The target, a DUF559 domain-containing protein: MRTPKPKHSFNRTNQAACRFLKQTQKAIIRLNSLGFTVLNIDFTRIKPRIEVEIGNNKHIAQGLIYEGKAYRYSFGKSEDLGRWEGYYTMLEGIRVWWRQAAIH

The starting binder, a nanobody: EVQLVESGGGLVQAGGSLRLSCAASGFTVSKSVVGWYRQAPGKQRVVVASIYANGNTYYSNSVKGRFTISRDNAKNTVYLQMNSLKPEDTAVYYCAKANLDTNVDDGSTYFYWGQGTQVTVSS

Co-folded model of the target and the binder:
């Protein structure tokens, strides 16, 4: 059975879920314009979180950091990146995070 | 209205120097992220250098030590000093402002581009 669209049936939890999915879509559109590639979207909570790869757009990620729009959440060392730092930003209210080689 | 106008391109022998200028209007360069990008024939546009509001800089590995980005806040202008030029540096060079606002709508412009200036390095 197909209904064209729901009317007045969303409870508060389902309304929030719809709102978070719309925010997530807007965040992905913004990530595409920044040149960041979605690696994973974590749906274990009602409000999704997005993991990205910054690729060849390190200068954009660095700009977010310098403007106080991205924050370090972790750091470590790996064979792929050597010394690395993990950053997150909020895009459209959605947490977006990545790892990058330590800058300097 | 945001505008960026590049100048200073031209023909130069390998080993030579050029200085590119990006005159900006409609925004304050010292409060923005402004970068130089280049596009060689048949290739994608790639970042060369960026200068950030805090004055720090970024350079691609291919130009580190040869190119210097700077700005003159009084003239609202960003520069790219290009030294030790190589034939591989031949490209159209573009100035761009990046909009890093995290709460823009879908219709917002994320990059503002200039018209480009040709740099040709002969061997």
């Amino acid at each position: 059975m197909r209904t064209p669209k729901p009317k007045h049936s969303f409870n508060r939890t389902n309304q929030a879920a719809c709102r978070f999915l719309k925010q997530t879509q807007k965040a992905i559109i913004r990530l595409n314009s920044l040149g960041f590639t979605v690696l994973n979207i974590d749906f274990t909570r009602i409000k999704p979180r997005i993991e990205v790869e910054i690729g060849n757009n390190k200068h954009i990620a660095q700009g977010l950091i310098y403007e106080g729009k991205a924050y370090r959440y972790s750091f470590g060392k790996s064979e792929d990146l050597g010394r690395w730092e993990g950053y997150y930003t909020m895009l459209e209210g959605i947490r977006v995070w990545w790892r990058q080689a330590a800058i300097h | 209205e945001v505008q960026l106008v590049e100048s200073g391109g031209g023909l130069v022998q390998a080993g030579g120097s050029l200085r590119l200028s990006c005159a900006a209007s409609g925004f304050t360069v010292s409060k923005s992220v402004v970068g130089w990008y280049r596009q060689a024939p048949g290739k994608q546009r790639v970042v060369v250098a960026s200068i950030y509001a805090n004055g720090n800089t970024y350079y691609s590995n291919s130009v580190k030590g040869r190119f210097t980005i700077s700005r003159d806040n009084a003239k609202n202008t960003v520069y790219l000093q290009m030294n030790s030029l190589k034939p591989e540096d031949t490209a159209v060079y573009y100035c761009a402002k990046a909009n890093l606002d995290t709460n823009v709508d879908d219709g917002s412009t994320y990059f503002y581009w200039g018209q480009g200036t040709q740099v040709t390095v002969s061997s």

The site centres on the target's helical stretch from Lys58 to Glu67, together with helical Arg30, Ser33 and Leu34, Leu91 on a strand, and Lys69 and Glu92 in loops. The nanobody meets it with framework residues and its binding loops, or CDRs. Numbering runs sequentially along each chain and follows no antibody scheme. All structures and binding changes here are computed predictions, not measurements.

## Round 1: Ser56

Q: The binder's Asn56, in CDR2, rests against target Tyr66 and hydrogen-bonds to it. Will serine in place of Asn56 let the binder engage the target more strongly?

A: No, about as strongly, by prediction. Serine still touches Tyr66 but loses the hydrogen bond, which suggests that bond matters little. The starting design remains the running best.

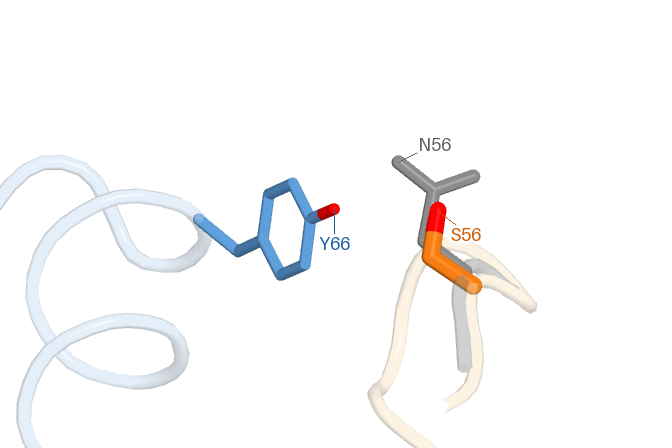
Serine (orange) in place of Asn56 (gray), beside target Tyr66 (blue). The close-ups each come from a single predicted structure, whose polar contacts are dashed; the text goes by what most predictions agree on, which may be fewer bonds.

## Round 2: Asn100

Q: In CDR3, Leu100 lies against target Gly63, Leu64 and Glu67, and its backbone hydrogen-bonds to Lys69. What's the verdict on asparagine in place of Leu100?

A: Unfavourable, with much weaker predicted binding. The variant has no reliable modelled position on the target. A small polar amide is probably a poor cover for this nonpolar part of the helix.

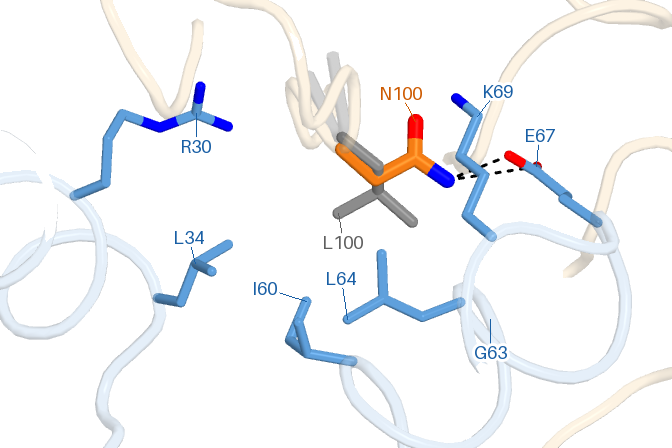
Asparagine in place of Leu100, with target Gly63, Leu64 and Glu67.

## Round 3: Tyr99

Q: Neighbouring Asn99 in CDR3 has no steady contact with the target. Does tyrosine in place of Asn99 reduce binding?

A: Yes, it sharply reduces predicted binding. No dependable complex emerges, so contacts cannot explain the loss. A bulky ring may disturb the loop's shape.

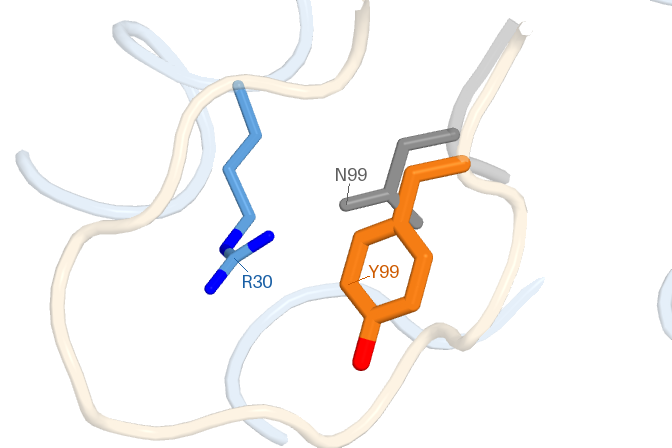
Tyrosine in place of Asn99, with target Arg30.

## Round 4: His100

Q: Would histidine in place of Leu100, the CDR3 residue covering target Gly63, Leu64 and Glu67, be a step backward for this binder?

A: Yes, predicted binding worsens greatly, and the binder's placement becomes uncertain. Histidine is larger than asparagine but still polar, so bulk alone seems insufficient here.

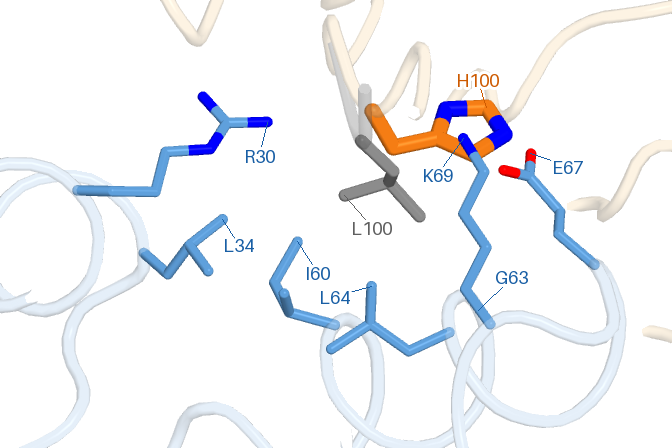
Histidine in place of Leu100, laid onto the earlier design's pose beside target Gly63, Leu64 and Glu67.

## Round 5: Trp100

Q: Consider tryptophan in place of Leu100, over that same target patch from Gly63 to Glu67. Is its effect on interface affinity enhancing, neutral, or detrimental?

A: Detrimental, although the predicted loss is smaller than with asparagine or histidine. Its contacts cannot be assigned reliably. Tryptophan offers nonpolar surface, but its double ring may be too large.

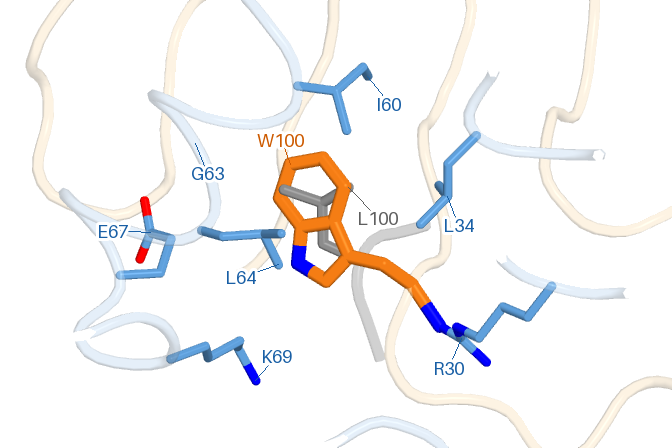
Tryptophan in place of Leu100, with target Ile60, Leu64 and Glu67.

## Round 6: Glu110

Q: Tyr110 in CDR3 leans on target Arg30 and Ser33. Is the variant with glutamate in place of Tyr110 going to bind the target worse?

A: Yes, far worse in the prediction, with no trustworthy bound arrangement. Pairing a negative charge with Arg30 looks attractive on paper, but the ring's broad surface probably matters more.

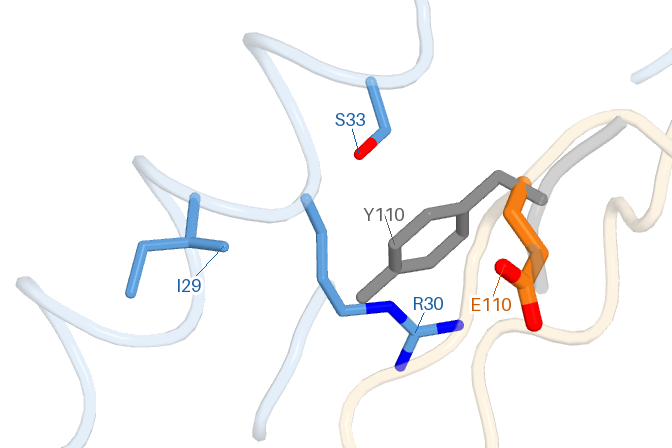
Glutamate in place of Tyr110, with target Ile29, Arg30 and Ser33.

## Round 7: Phe110

Q: Will phenylalanine in place of Tyr110, removing just the hydroxyl from the ring against target Arg30 and Ser33, let the binder engage more strongly?

A: No, it is expected to bind about as strongly. Phenylalanine keeps both contacts. Read alongside glutamate, this suggests that the ring does the work. The running best keeps tyrosine.

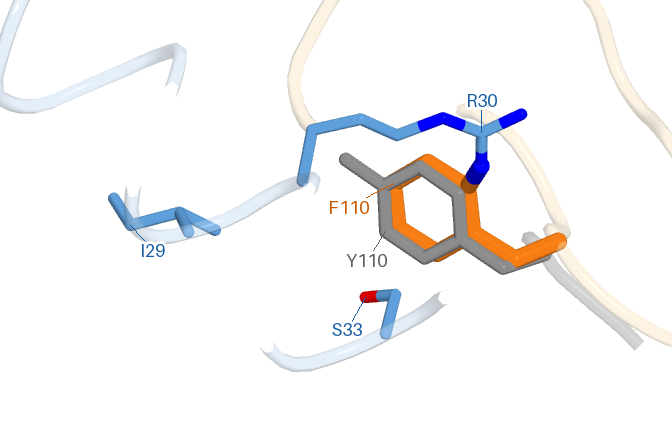
Phenylalanine in place of Tyr110, with target Arg30 and Ser33.

## Round 8: Trp56

Q: What's the verdict on tryptophan in place of Asn56, the CDR2 residue that touches and hydrogen-bonds to target Tyr66?

A: Unfavourable, with weaker predicted binding and no well-defined complex. Since serine is tolerated, crowding is a likelier cause than loss of the hydrogen bond.

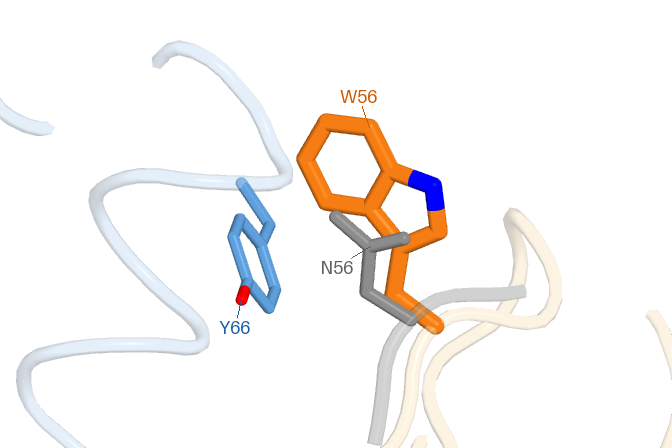
Tryptophan in place of Asn56, beside target Tyr66.

## Round 9: Trp99

Q: Does tryptophan in place of Asn99, a CDR3 residue without a consistent target partner, reduce binding?

A: Yes, predicted binding falls steeply, and the structure is too uncertain to show why. With tyrosine also faring badly, this position probably cannot accommodate large rings.

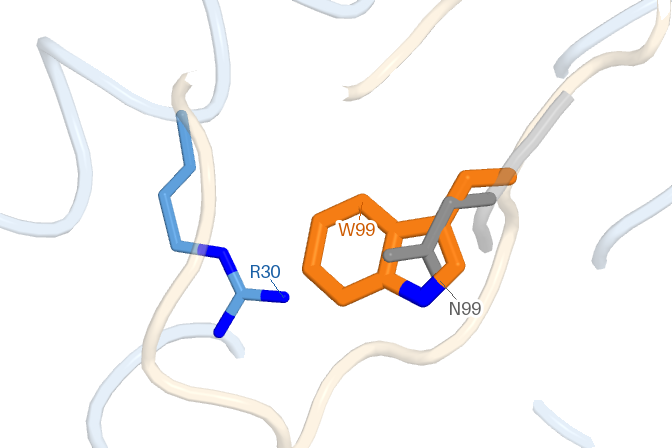
Tryptophan in place of Asn99, with target Arg30.

## Round 10: Gln52

Q: Tyr52 in CDR2 spans target Gln62, Gly63 and Tyr66 and hydrogen-bonds to the backbone of His59. Would glutamine in place of Tyr52 be a step backward?

A: Yes, computed binding worsens greatly, leaving no convincing placement. Glutamine can form hydrogen bonds, but presumably cannot replace a rigid ring lying along the helix, where glycine allows close approach.

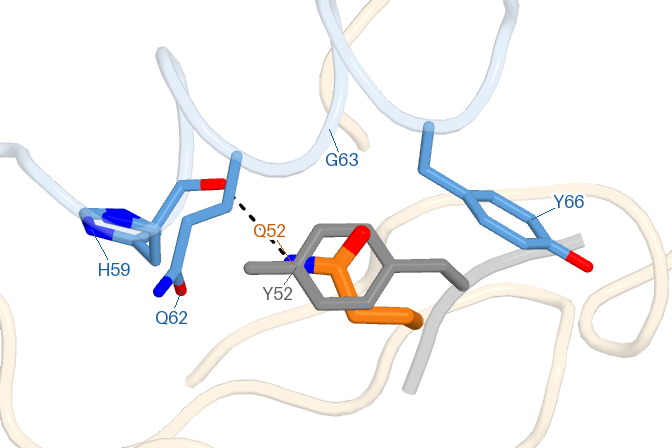
Glutamine in place of Tyr52, with target His59, Gln62, Gly63 and Tyr66.

## Round 11: Arg103

Q: Asn103 in CDR3 makes no lasting target contact. How would you classify arginine in place of Asn103: enhancing, neutral, or detrimental?

A: Enhancing for predicted affinity, and this variant becomes the running best. Arginine lies against target Glu92, and the backbone of binder Val104 gains a hydrogen bond to that residue. Binder Asn56 loses its bond to target Tyr66, and binder Tyr58 leaves target Lys58. Arginine's reach and positive charge plausibly suit the acidic Glu92, though no salt bridge between them appears.

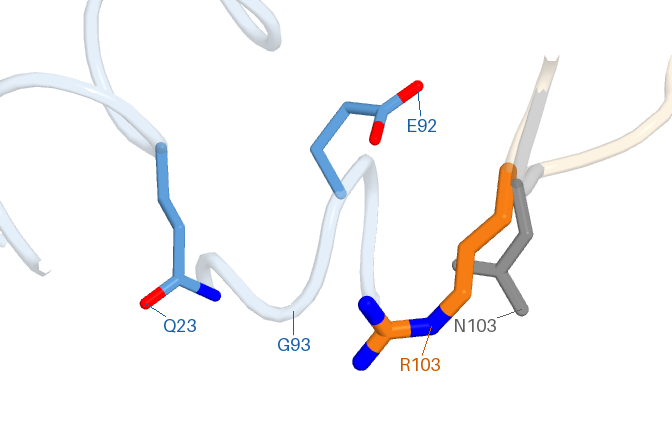
Arginine in place of Asn103, with target Gln23, Glu92 and Gly93.

## Round 12: Trp101

Q: In the running best, Asp101 of CDR3 forms a salt bridge with target Lys69 and a backbone hydrogen bond to Arg30. Is the variant with tryptophan in place of Asp101 going to bind worse?

A: Yes, worse, as modelled. Tryptophan reaches target Leu64, Lys69 and Leu91, but the salt bridge is gone. Binder Leu100 gains contacts with target Arg30 and Leu64 while losing those with Glu67 and Lys69. The added packing apparently does not repay the lost charge pair and the rearrangement.

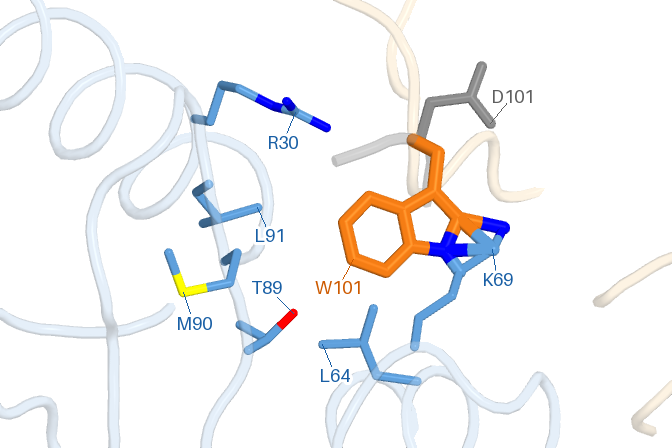
Tryptophan in place of Asp101, with target Arg30, Leu64, Lys69 and Leu91.

## Round 13: Gln111

Q: Phe111 in CDR3 sits against target Ile60. Will glutamine in place of Phe111 let the binder engage more strongly?

A: No, less strongly, by prediction. Glutamine only grazes Ile60. Although binder Asn56 regains its bond to target Tyr66, binder Asp101 loses its salt bridge and Tyr110 its packing against target Arg30. Nonpolar Ile60 likely prefers a nonpolar partner.

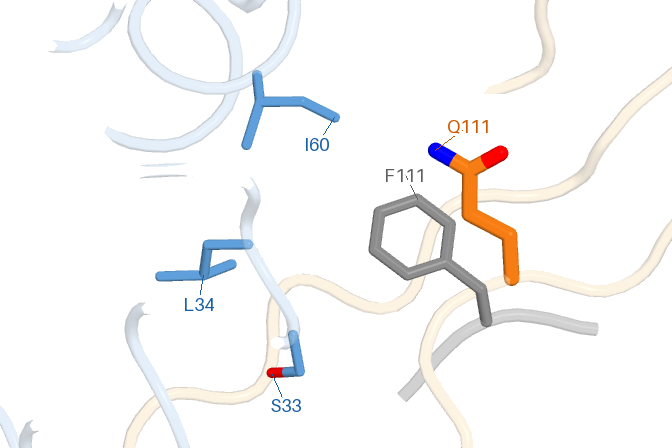
Glutamine in place of Phe111, with target Ser33, Leu34 and Ile60.

## Round 14: Phe33

Q: Val33 in CDR1 just brushes target Glu67. What's the verdict on phenylalanine in place of Val33?

A: Favourable: predicted binding improves, and the substitution joins Arg103 in the running best. The ring meets target His59, Ile60 and Gly63, probably filling space that valine leaves empty. Binder Asn56, Tyr58 and Leu100 pick up contacts with target Tyr66, Lys58 and Leu64, respectively. The improvement comes despite losses elsewhere, including binder Asp101's salt bridge, so that bridge is evidently not essential.

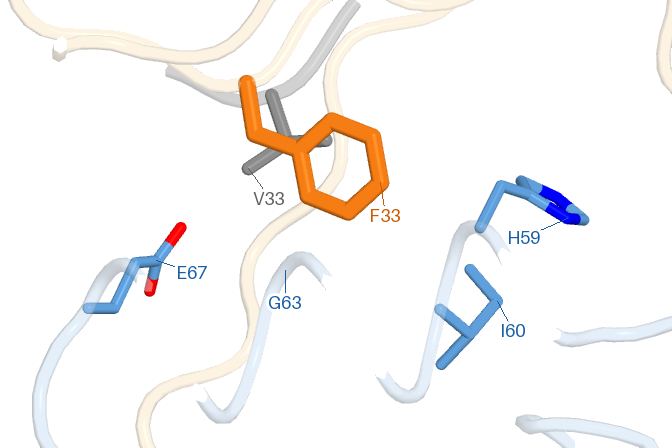
Phenylalanine in place of Val33, with target His59, Ile60, Gly63 and Glu67.

## Round 15: Leu52

Q: Binder Tyr52 still covers target Gln62, Gly63 and Tyr66 and bonds to the His59 backbone. Does leucine in place of Tyr52 reduce binding?

A: Yes, it reduces modelled binding. Leucine keeps Gly63 and Tyr66 but loses Gln62 and the hydrogen bond, while other CDR2 and CDR3 contacts reshuffle. Together with glutamine, this suggests that the position benefits from having both a ring and a polar tip.

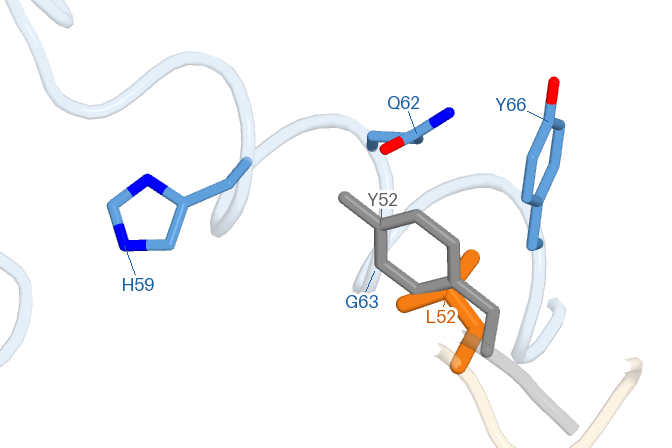
Leucine in place of Tyr52, with target His59, Gln62, Gly63 and Tyr66.

## Round 16: Thr100

Q: Binder Leu100 rests on target Gly63, Leu64 and Glu67 in the running best. Would threonine in place of Leu100 be a step backward?

A: Yes, predicted binding worsens severely. Threonine retains only Glu67, and binder Tyr58 loses target Lys58. The side chain seems too short and polar to cover the patch.

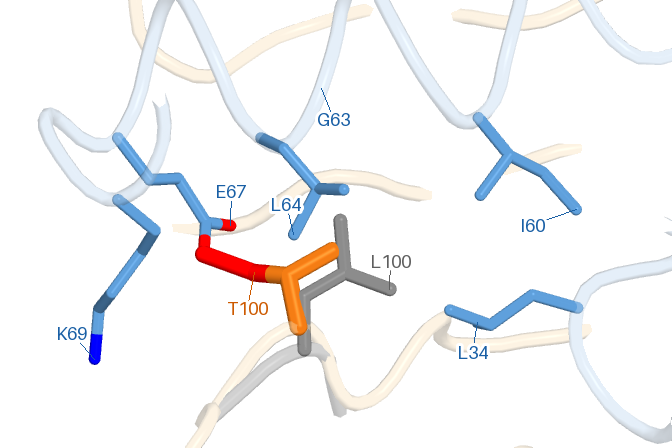
Threonine in place of Leu100, with target Gly63, Leu64 and Glu67.

## Round 17: Ile98

Q: Ala98 in CDR3 has no regular contact with the target. Is isoleucine in place of Ala98 enhancing, neutral, or detrimental for affinity?

A: Enhancing, in the prediction, and the substitution enters the running best. Isoleucine reaches target Ile60, and binder Tyr110 adds contact with target Leu34. The larger side chain likely extends the nonpolar cluster that binder Phe33 and Phe111 form around Ile60.

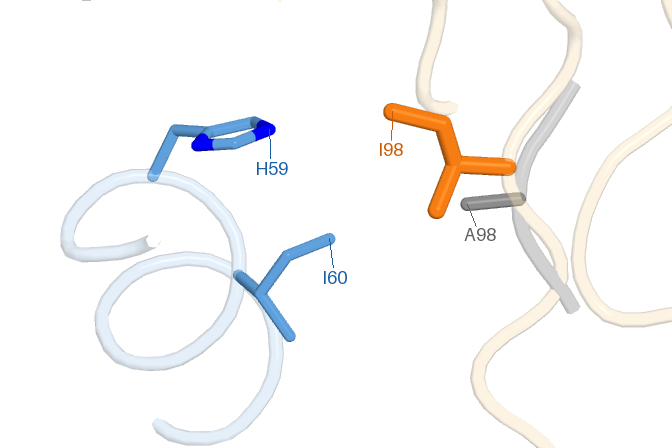
Isoleucine in place of Ala98, with target His59 and Ile60.

## Round 18: Phe100

Q: Binder Leu100 now touches target Ile60, Gly63, Leu64 and Glu67, with its backbone bonded to Lys69. Is the variant with phenylalanine in place of Leu100 going to bind worse?

A: No, predicted binding is about equal, and the running best keeps leucine. The ring covers the same residues plus target Leu34 and Lys69, without the backbone bond. Binder Asp101 regains its salt bridge, while binder Thr102 loses target Leu91. These changes may cancel out, with either moderately large nonpolar side chain suiting the patch.

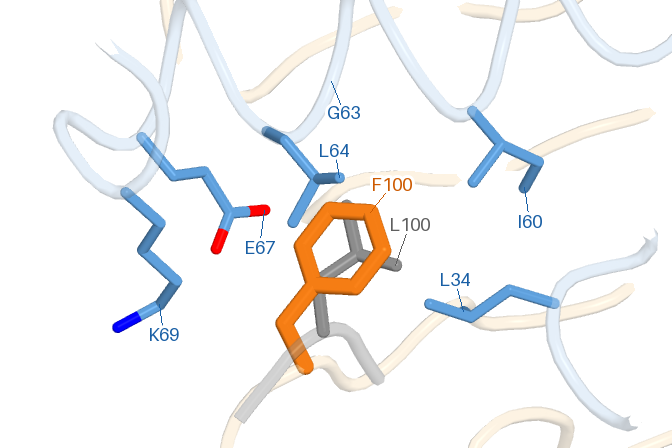
Phenylalanine in place of Leu100, with target Leu34, Ile60, Leu64 and Lys69.

## The design and its lessons

The overall best carries phenylalanine in place of Val33, isoleucine in place of Ala98 and arginine in place of Asn103. It is predicted to bind far better than the start, with a confidently modelled interface.

Its sequence: EVQLVESGGGLVQAGGSLRLSCAASGFTVSKSFVGWYRQAPGKQRVVVASIYANGNTYYSNSVKGRFTISRDNAKNTVYLQMNSLKPEDTAVYYCAKINLDTRVDDGSTYFYWGQGTQVTVSS

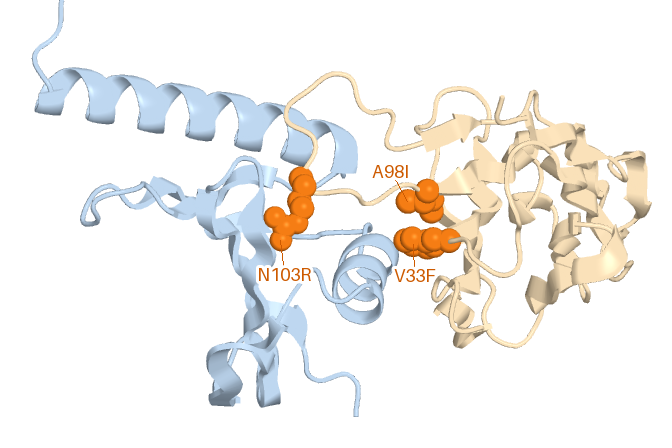
The whole final complex, with the target pale blue, the binder pale orange and the substituted side chains as orange spheres.

The predictions favour nonpolar cover around target Ile60, Gly63 and Leu64, supplied by binder Phe33, Ile98, Phe111 and leucine or phenylalanine at 100. They also favour tyrosine at binder position 52, bonded to the target's His59 backbone, and an aromatic ring at 110 against target Arg30 and Ser33. Arginine is favoured at 103, although its direct contact with target Glu92 does not persist in the final model. Framework Tyr37 and Val47 flank target His59 but remain untested.

On the binder, the predictions argue against polar replacements at 100 and 111, glutamate at 110, glutamine or leucine at 52, and large rings at 99. Extra bulk appears to help only where there is room for it, since tryptophan weakens predicted binding at 56, 99, 100 and 101.